# Side-chain substitutions in a minibinder against a DUF1877 protein

The target is a DUF1877 family protein from Actinomycetes, and the sequence used here may be a single domain of it.

Target sequence: MSMWLTLAKVEPSVPAAVRERPELIGTLFVDPADEPDRIDPADRPDAEQAAALPGEFRPRADSYGLDYRLLAAVAESRARAEEDTADWEAAYPWLARATGHGCDVVDEYEFCYGPAFVLGPDEVRRVAEGLVAEGWSRDGRAARWDGEREDHELEDLGPFFAAAAAEGRAVIGGVD

The starting design is a helical minibinder of 64 residues: SLRLTPRGRRDFRELLAKVARLDMSERPHRREVMREYNKNRPHFAGKADAREVRRRLVAAIEAA

A model of the two together, with the target as the first chain:
Amino acid sequence: MSMWLTLAKVEPSVPAAVRERPELIGTLFVDPADEPDRIDPADRPDAEQAAALPGEFRPRADSYGLDYRLLAAVAESRARAEEDTADWEAAYPWLARATGHGCDVVDEYEFCYGPAFVLGPDEVRRVAEGLVAEGWSRDGRAARWDGEREDHELEDLGPFFAAAAAEGRAVIGGVD
Amino acid sequence: SLRLTPRGRRDFRELLAKVARLDMSERPHRREVMREYNKNRPHFAGKADAREVRRRLVAAIEAA
Repeated sequence: MSMWLTLAKVEPSVPAAVRERPELIGTLFVDPADEPDRIDPADRPDAEQAAALPGEFRPRADSYGLDYRLLAAVAESRARAEEDTADWEAAYPWLARATGHGCDVVDEYEFCYGPAFVLGPDEVRRVAEGLVAEGWSRDGRAARWDGEREDHELEDLGPFFAAAAAEGRAVIGGVD
Repeated sequence: SLRLTPRGRRDFRELLAKVARLDMSERPHRREVMREYNKNRPHFAGKADAREVRRRLVAAIEAA
């Protein structure tokens, strides 16, 4: 079974809002364009919840996902080759943080493989810089993370964080 | 052993029934199960019991 890392760029006020109402994290990841035939009315915020949300809380079209197992396999392979270790999280702490390791969490909302994690705008900026420094950027656009063409989705992780940083946004994510 | 309230036991059984009914290889179905778990999380007594319910639920998802 694949593990899917999912991330959403959110306004800086959203992390505090979801700590008060953790159940609303689910609304950040429901995209009608991706799941038009599978949206259960019970999975939408009800009219009272939607009306009570700050305007900045509603979903924006800025989510991103990738195959977590593939990312980990690529990172482990590179760590073995470059750092003489299988422990990619130690070798690439900013990549690890981009996937939720060591991040603040919202324990009251859990994905399949862990609680929702939160990066504030300052952390997002540091992760964006760290991904470049660790070599996970998409410099040159033709570069790959040592994978074949089907692996190009990994190349978008750095640009995703760079965009969030430029926009002054926070990130909320989880692993399905 | 896991001790749940009567409401928590009912909710947990309903979640497991959903796992058995839906195709867990489909990401939207796993998402639906986990959204339902999170809506019902207050019914699972305490934090430790809620985490154990999640752990068992994910094991069932993986076995499906």

The site consists mostly of loops. One stretch of the target, D107 to Y113, mixes carboxylates with aromatic rings and a cysteine. Another, D34 to P45, is rich in aspartates but also presents R38. The target's strands contribute W4, T6 and the C-terminal D176. The binder lays helix 2 across this surface, with further contacts from helix 3.

All structures and binding outcomes here are computed predictions, and none has been measured. Each variant is made from, and compared with, the best design so far, called the template.

## N38L

This variant ranks lower than the starting design. In helix 2, binder N38 rests against target Y109 and hydrogen-bonds to the backbone of E110. Leucine is similar in size but cannot make that bond, a plausible reason for the drop. The variant has no reliable binding geometry, so its own contacts are unknown.

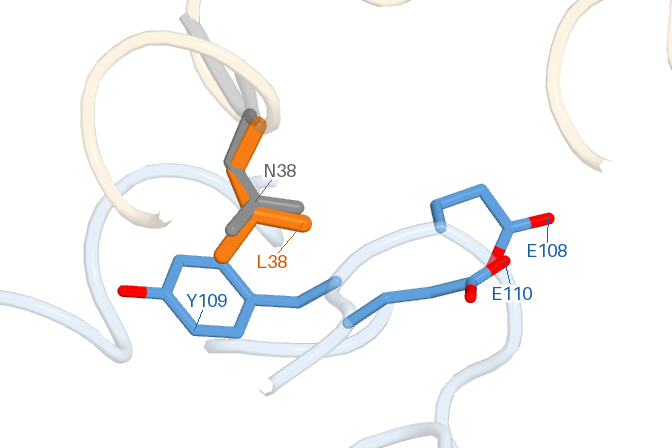
N38L laid onto the earlier pose near target E108, Y109 and E110, with the old side chain in gray, the new one in orange and target residues in blue. Dashes in these pictures mark polar contacts in a single prediction; the text counts only contacts that most of the models share.

## N38M

Methionine at the same position is also expected to give a weaker binder. Its flexible chain could in principle adapt to target Y109, but it too lacks an amide for the E110 backbone, and the complex is not modelled convincingly. Hydrophobic contact alone seems insufficient here.

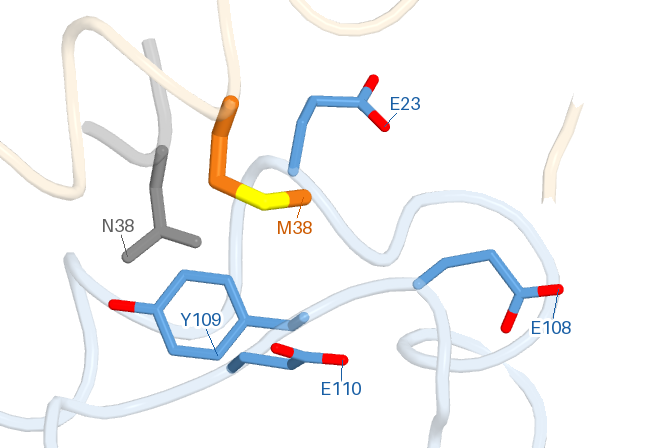
N38M with target E23, E108, Y109 and E110.

## R35V

R35V leaves the ranking essentially unchanged and is not carried forward. Binder R35, in helix 2, lies against target D43 and forms a salt bridge with it. Valine cannot pair with a carboxylate, so the bridge may contribute little in this design, although the variant's uncertain placement makes that inference tentative.

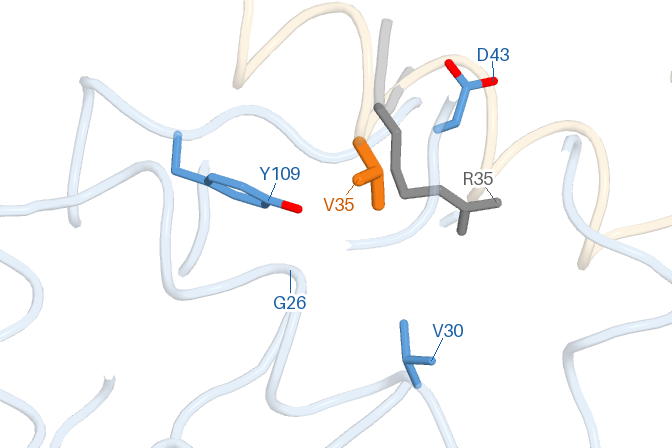
R35V with target G26, V30, D43 and Y109.

## R27Q

R27Q is predicted to stabilize the complex, and this variant becomes the template. At the start of helix 2, the binder's arginine lies against target W4. Glutamine keeps that contact and also reaches target D176, forming a hydrogen bond. The shorter amide may simply fit this spot better than a long charged chain.

Nearby, binder R30 gains hydrogen bonds to the backbone of target S2 and D176, and binder M34 meets target E110. The hydrogen bond from binder E62 to target Y113 is lost.

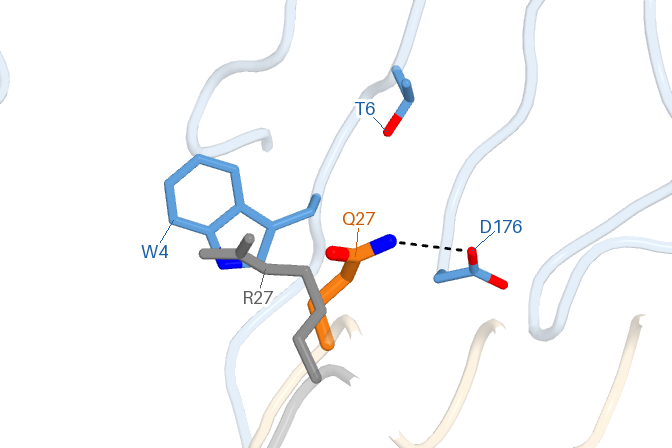
R27Q with target W4, T6 and D176.

## E36Q and R54H

Together these substitutions rank far higher, and both join R27Q in the template. Binder position 36, in helix 2, only grazes target D43 before and after, but removing a negative charge could ease repulsion from that acidic stretch.

In helix 3, binder R54 forms a salt bridge with target E110 and hydrogen-bonds to the backbone of F111 and C112. Histidine still lies against E110 and keeps the F111 bond, while giving up the bridge and the C112 bond. The contacts alone do not explain so large a gain, and it cannot be assigned to either substitution separately.

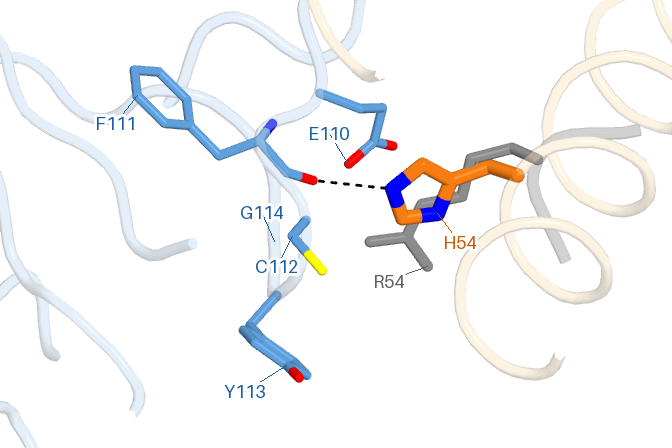
R54H with target E110, F111, C112 and Y113.

## P28E

The P28E variant is expected to be a much weaker binder. Binder P28 has no consistent target contact in this template, and the variant cannot be placed reliably, so the contacts offer no explanation. Proline often suits the first turn of a helix and may help define the start of helix 2. Glutamate also adds negative charge near an acidic target.

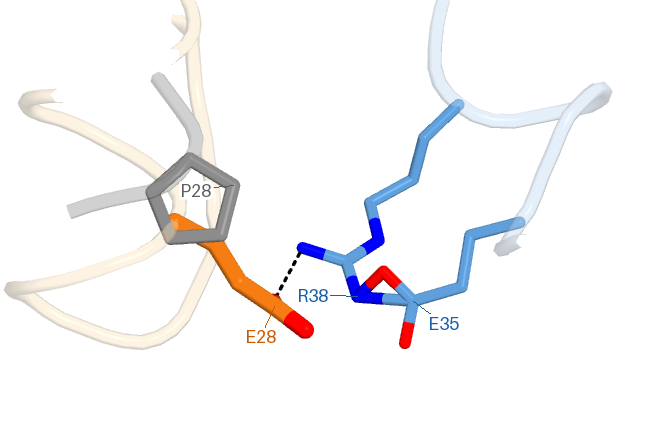
P28E with target E35 and R38.

## R21N

Substituting asparagine for R21 ranks far lower. Although it sits in helix 1, binder R21 reaches target D40 to form a salt bridge. Asparagine has neither the length nor the charge to reproduce it, and no dependable arrangement emerges for the variant. That long reach may help hold the binder against the aspartate-rich loop.

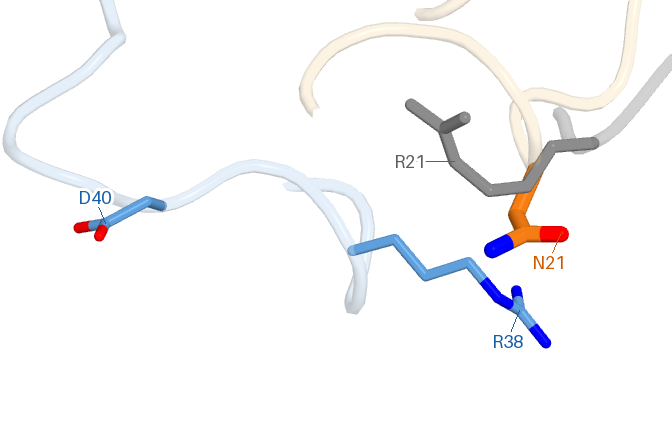
R21N with target R38 and D40.

## R31M and N38M

This pair is predicted to destabilize the complex severely. In helix 2, binder R31 hydrogen-bonds to target Y109, touches F111 and forms a salt bridge with D176, while binder N38 bonds to the target's E110 backbone. Methionines supply none of these polar interactions, and the binding geometry becomes uncertain. N38M was already unfavorable alone in the starting design, so the share due to R31M is unclear.

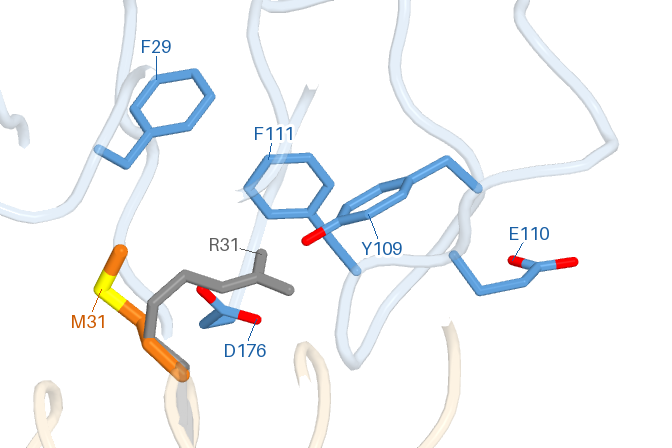
R31M laid onto the earlier pose, with target F29, Y109, F111 and D176.

## V58D

With V58D, the design ranks far below the template. Binder V58, in helix 3, makes a nonpolar contact with target C112. The variant has no trustworthy placement, but aspartate would probably have to shed water against that cysteine without a compensating positive charge, on a loop that is already acidic.

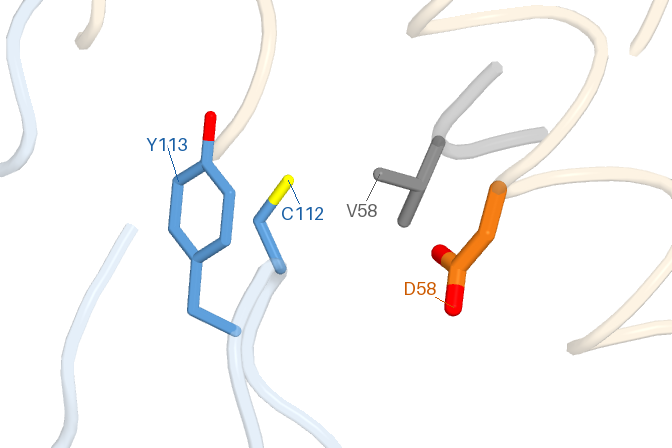
V58D with target C112 and Y113.

## H29N

H29N is expected to make a stronger binder, and it is added to the template. In helix 2, the binder's histidine leans on target R38 and hydrogen-bonds to its backbone. Asparagine instead hydrogen-bonds to the R38 side chain, a natural pairing between an amide oxygen and a guanidinium group.

Binder L22 and E32 now also contact target R38, so the benefit may come from a better fit around that arginine. Binder R31 trades target Y109 and F111 for F29, and binder K18 loses a salt bridge with target D43.

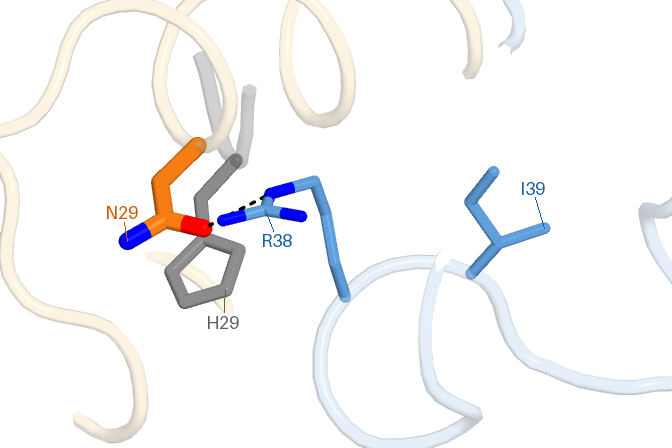
H29N with target R38 and I39.

## K18D

The charge reversal K18D ranks lower. Binder K18, in helix 1, only skims target R38 and D40, and aspartate makes no lasting contact. However, binder L22, P28 and N29 all lose their interactions with target R38. A carboxylate near the target's aspartates may repel the loop enough to loosen this cluster.

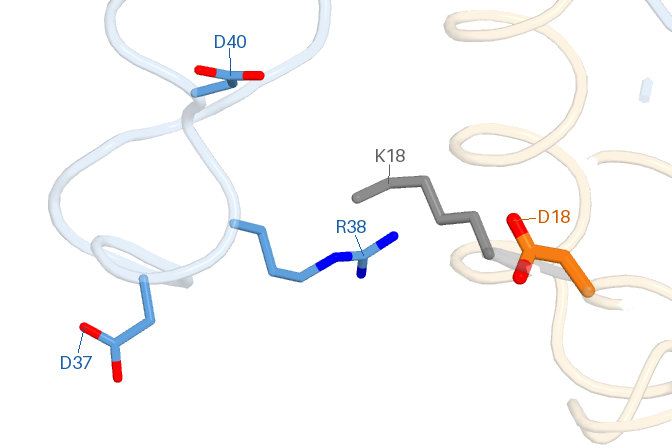
K18D with target D37, R38 and D40.

## H54V

A large destabilization of the complex is predicted for H54V. Valine preserves the contact with target E110 but cannot make histidine's hydrogen bond to the F111 backbone. Binder R41 also loses its bonds to the backbone of target D107 and E108, and new contacts from binder Q27, R30 and M34 apparently do not compensate. Position 54 seems to need a polar group that engages the target's main chain.

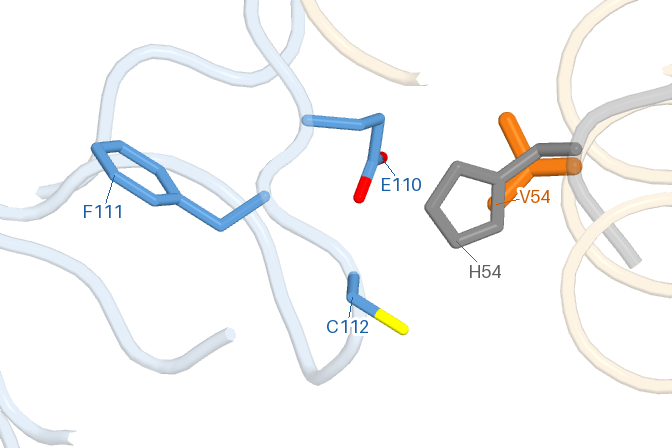
H54V with target E110, F111 and C112.

## Q27I and N38L

This double variant ranks far lower than the template. Each substitution replaces a binder amide with hydrocarbon, removing the group that bonds to target D176 at position 27 and to the target's E110 backbone at position 38. The resulting complex is too uncertain to inspect. Since N38L ranked lower alone in the starting design, the loss cannot be pinned on Q27I.

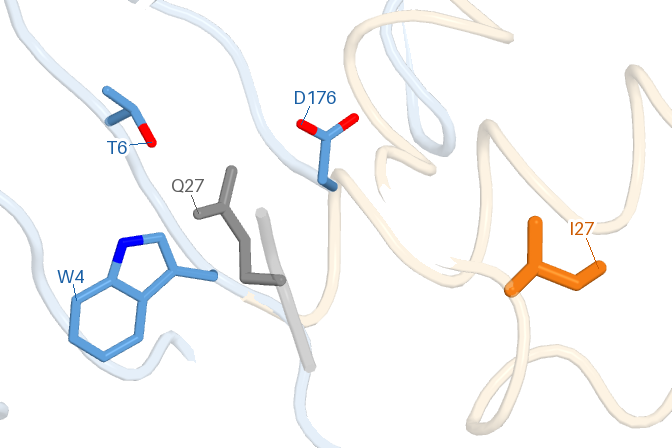
Q27I laid onto the earlier pose, with target W4, T6 and D176.

## R41V

A much weaker binder is expected from R41V. Late in helix 2, binder R41 runs alongside target E108 and hydrogen-bonds to the backbone of D107 and E108. The short valine finds no stable partner. The whole binder shifts, with L22 and P28 leaving target R38 and binder R30 no longer resting against target D176. This suggests that R41 helps set the orientation of the entire helix.

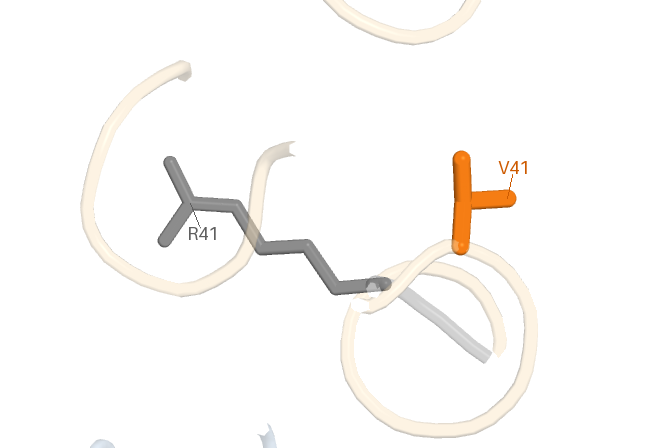
R41V with the old binder laid onto the new pose and no target residue close enough to draw.

## N38R

Arginine at binder position 38 ranks far lower. The template's asparagine fits against target Y109 and E110 while bonding to the E110 backbone, whereas the variant has no well-defined binding mode. Arginine can donate hydrogen bonds and complements the loop's charge, yet is probably too long. Taken with leucine and methionine, this points to a need for both compact size and polarity.

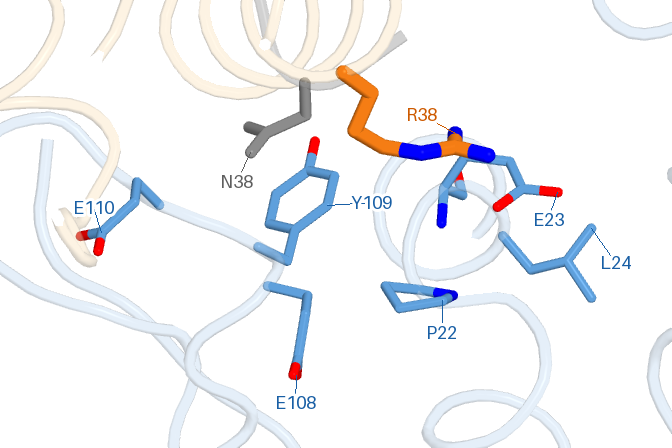
N38R laid onto the earlier pose, with target E23, E108, Y109 and E110.

## R41Y

R41Y is predicted to destabilize the complex greatly. Tyrosine reaches farther than valine, but its rigid ring and hydroxyl are unlikely to reproduce arginine's bonds to the backbone of target D107 and E108. Its actual contacts cannot be read with confidence. Both replacements also remove a positive charge beside these acidic residues, which may add to the cost.

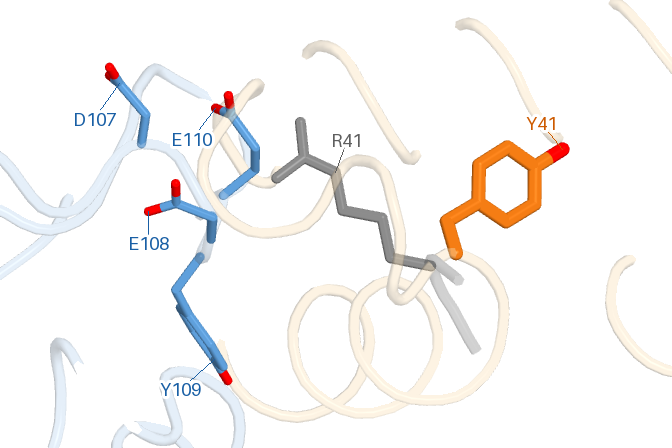
R41Y laid onto the earlier pose, with target D107, E108, Y109 and E110.

## M24I

The M24I variant ranks far lower. Binder M24, in the loop before helix 2, only brushes target M1, and isoleucine has no persistent contact. Binder R30 gains a hydrogen bond to target S2, but binder N29 and E32 lose their interactions with target R38, and binder N38 no longer nestles against target E110. The direct contacts do not explain the size of the effect; a β-branched residue may reshape the loop that positions helix 2.

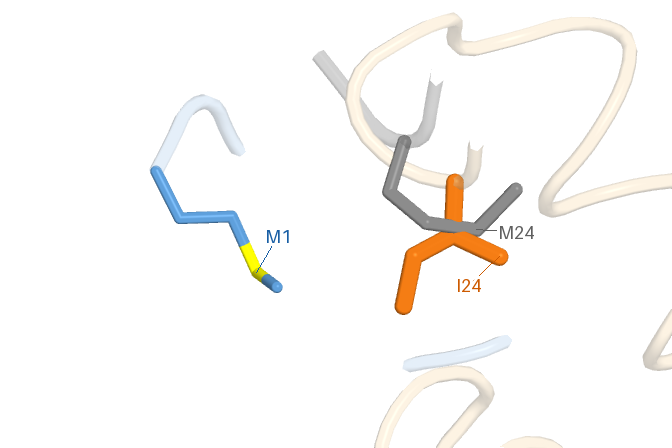
M24I with target M1.

## The final design: R27Q, H29N, E36Q and R54H

The best design overall carries these four substitutions. It ranks far higher than the starting design, and its interface is predicted with confidence.

Final sequence: SLRLTPRGRRDFRELLAKVARLDMSEQPNRREVMRQYNKNRPHFAGKADAREVHRRLVAAIEAA

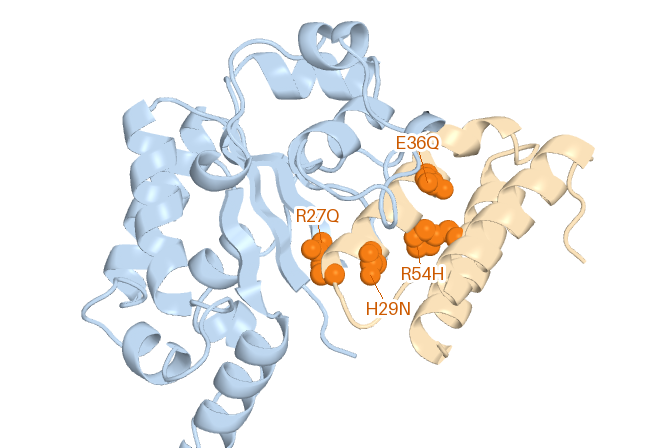
The final complex, with the target in pale blue, the binder in pale orange and the side chains changed by R27Q, H29N, E36Q and R54H as orange spheres.

## What this target wants from a binder

The predictions favor hydrogen bonds to the backbone of the target's D107 to Y113 loop, made by side chains of the appropriate length. On the binder, that means a compact amide at 38, arginine at 41 and a hydrogen-bonding residue such as histidine at 54. Beside them, a nonpolar side chain such as V58 suits target C112.

At the other end of helix 2, neutral amides are preferred: binder Q27 for target W4 and D176, and binder N29 for target R38. Binder R30, R31 and M34 fill out the modelled interface, though none is tested alone, and Q36 is supported only together with H54. Near the target's aspartate-rich loop, the predictions favor keeping the binder's basic K18 and R21.

They argue against acidic residues at binder positions 18, 28 and 58, and against exchanging the backbone-binding side chains for hydrophobic ones. Positive charge alone is no guarantee, since amides outrank arginine at 27 and 38. Finally, they favor retaining binder M24 and P28, which touch the target only modestly but may hold helix 2 in position.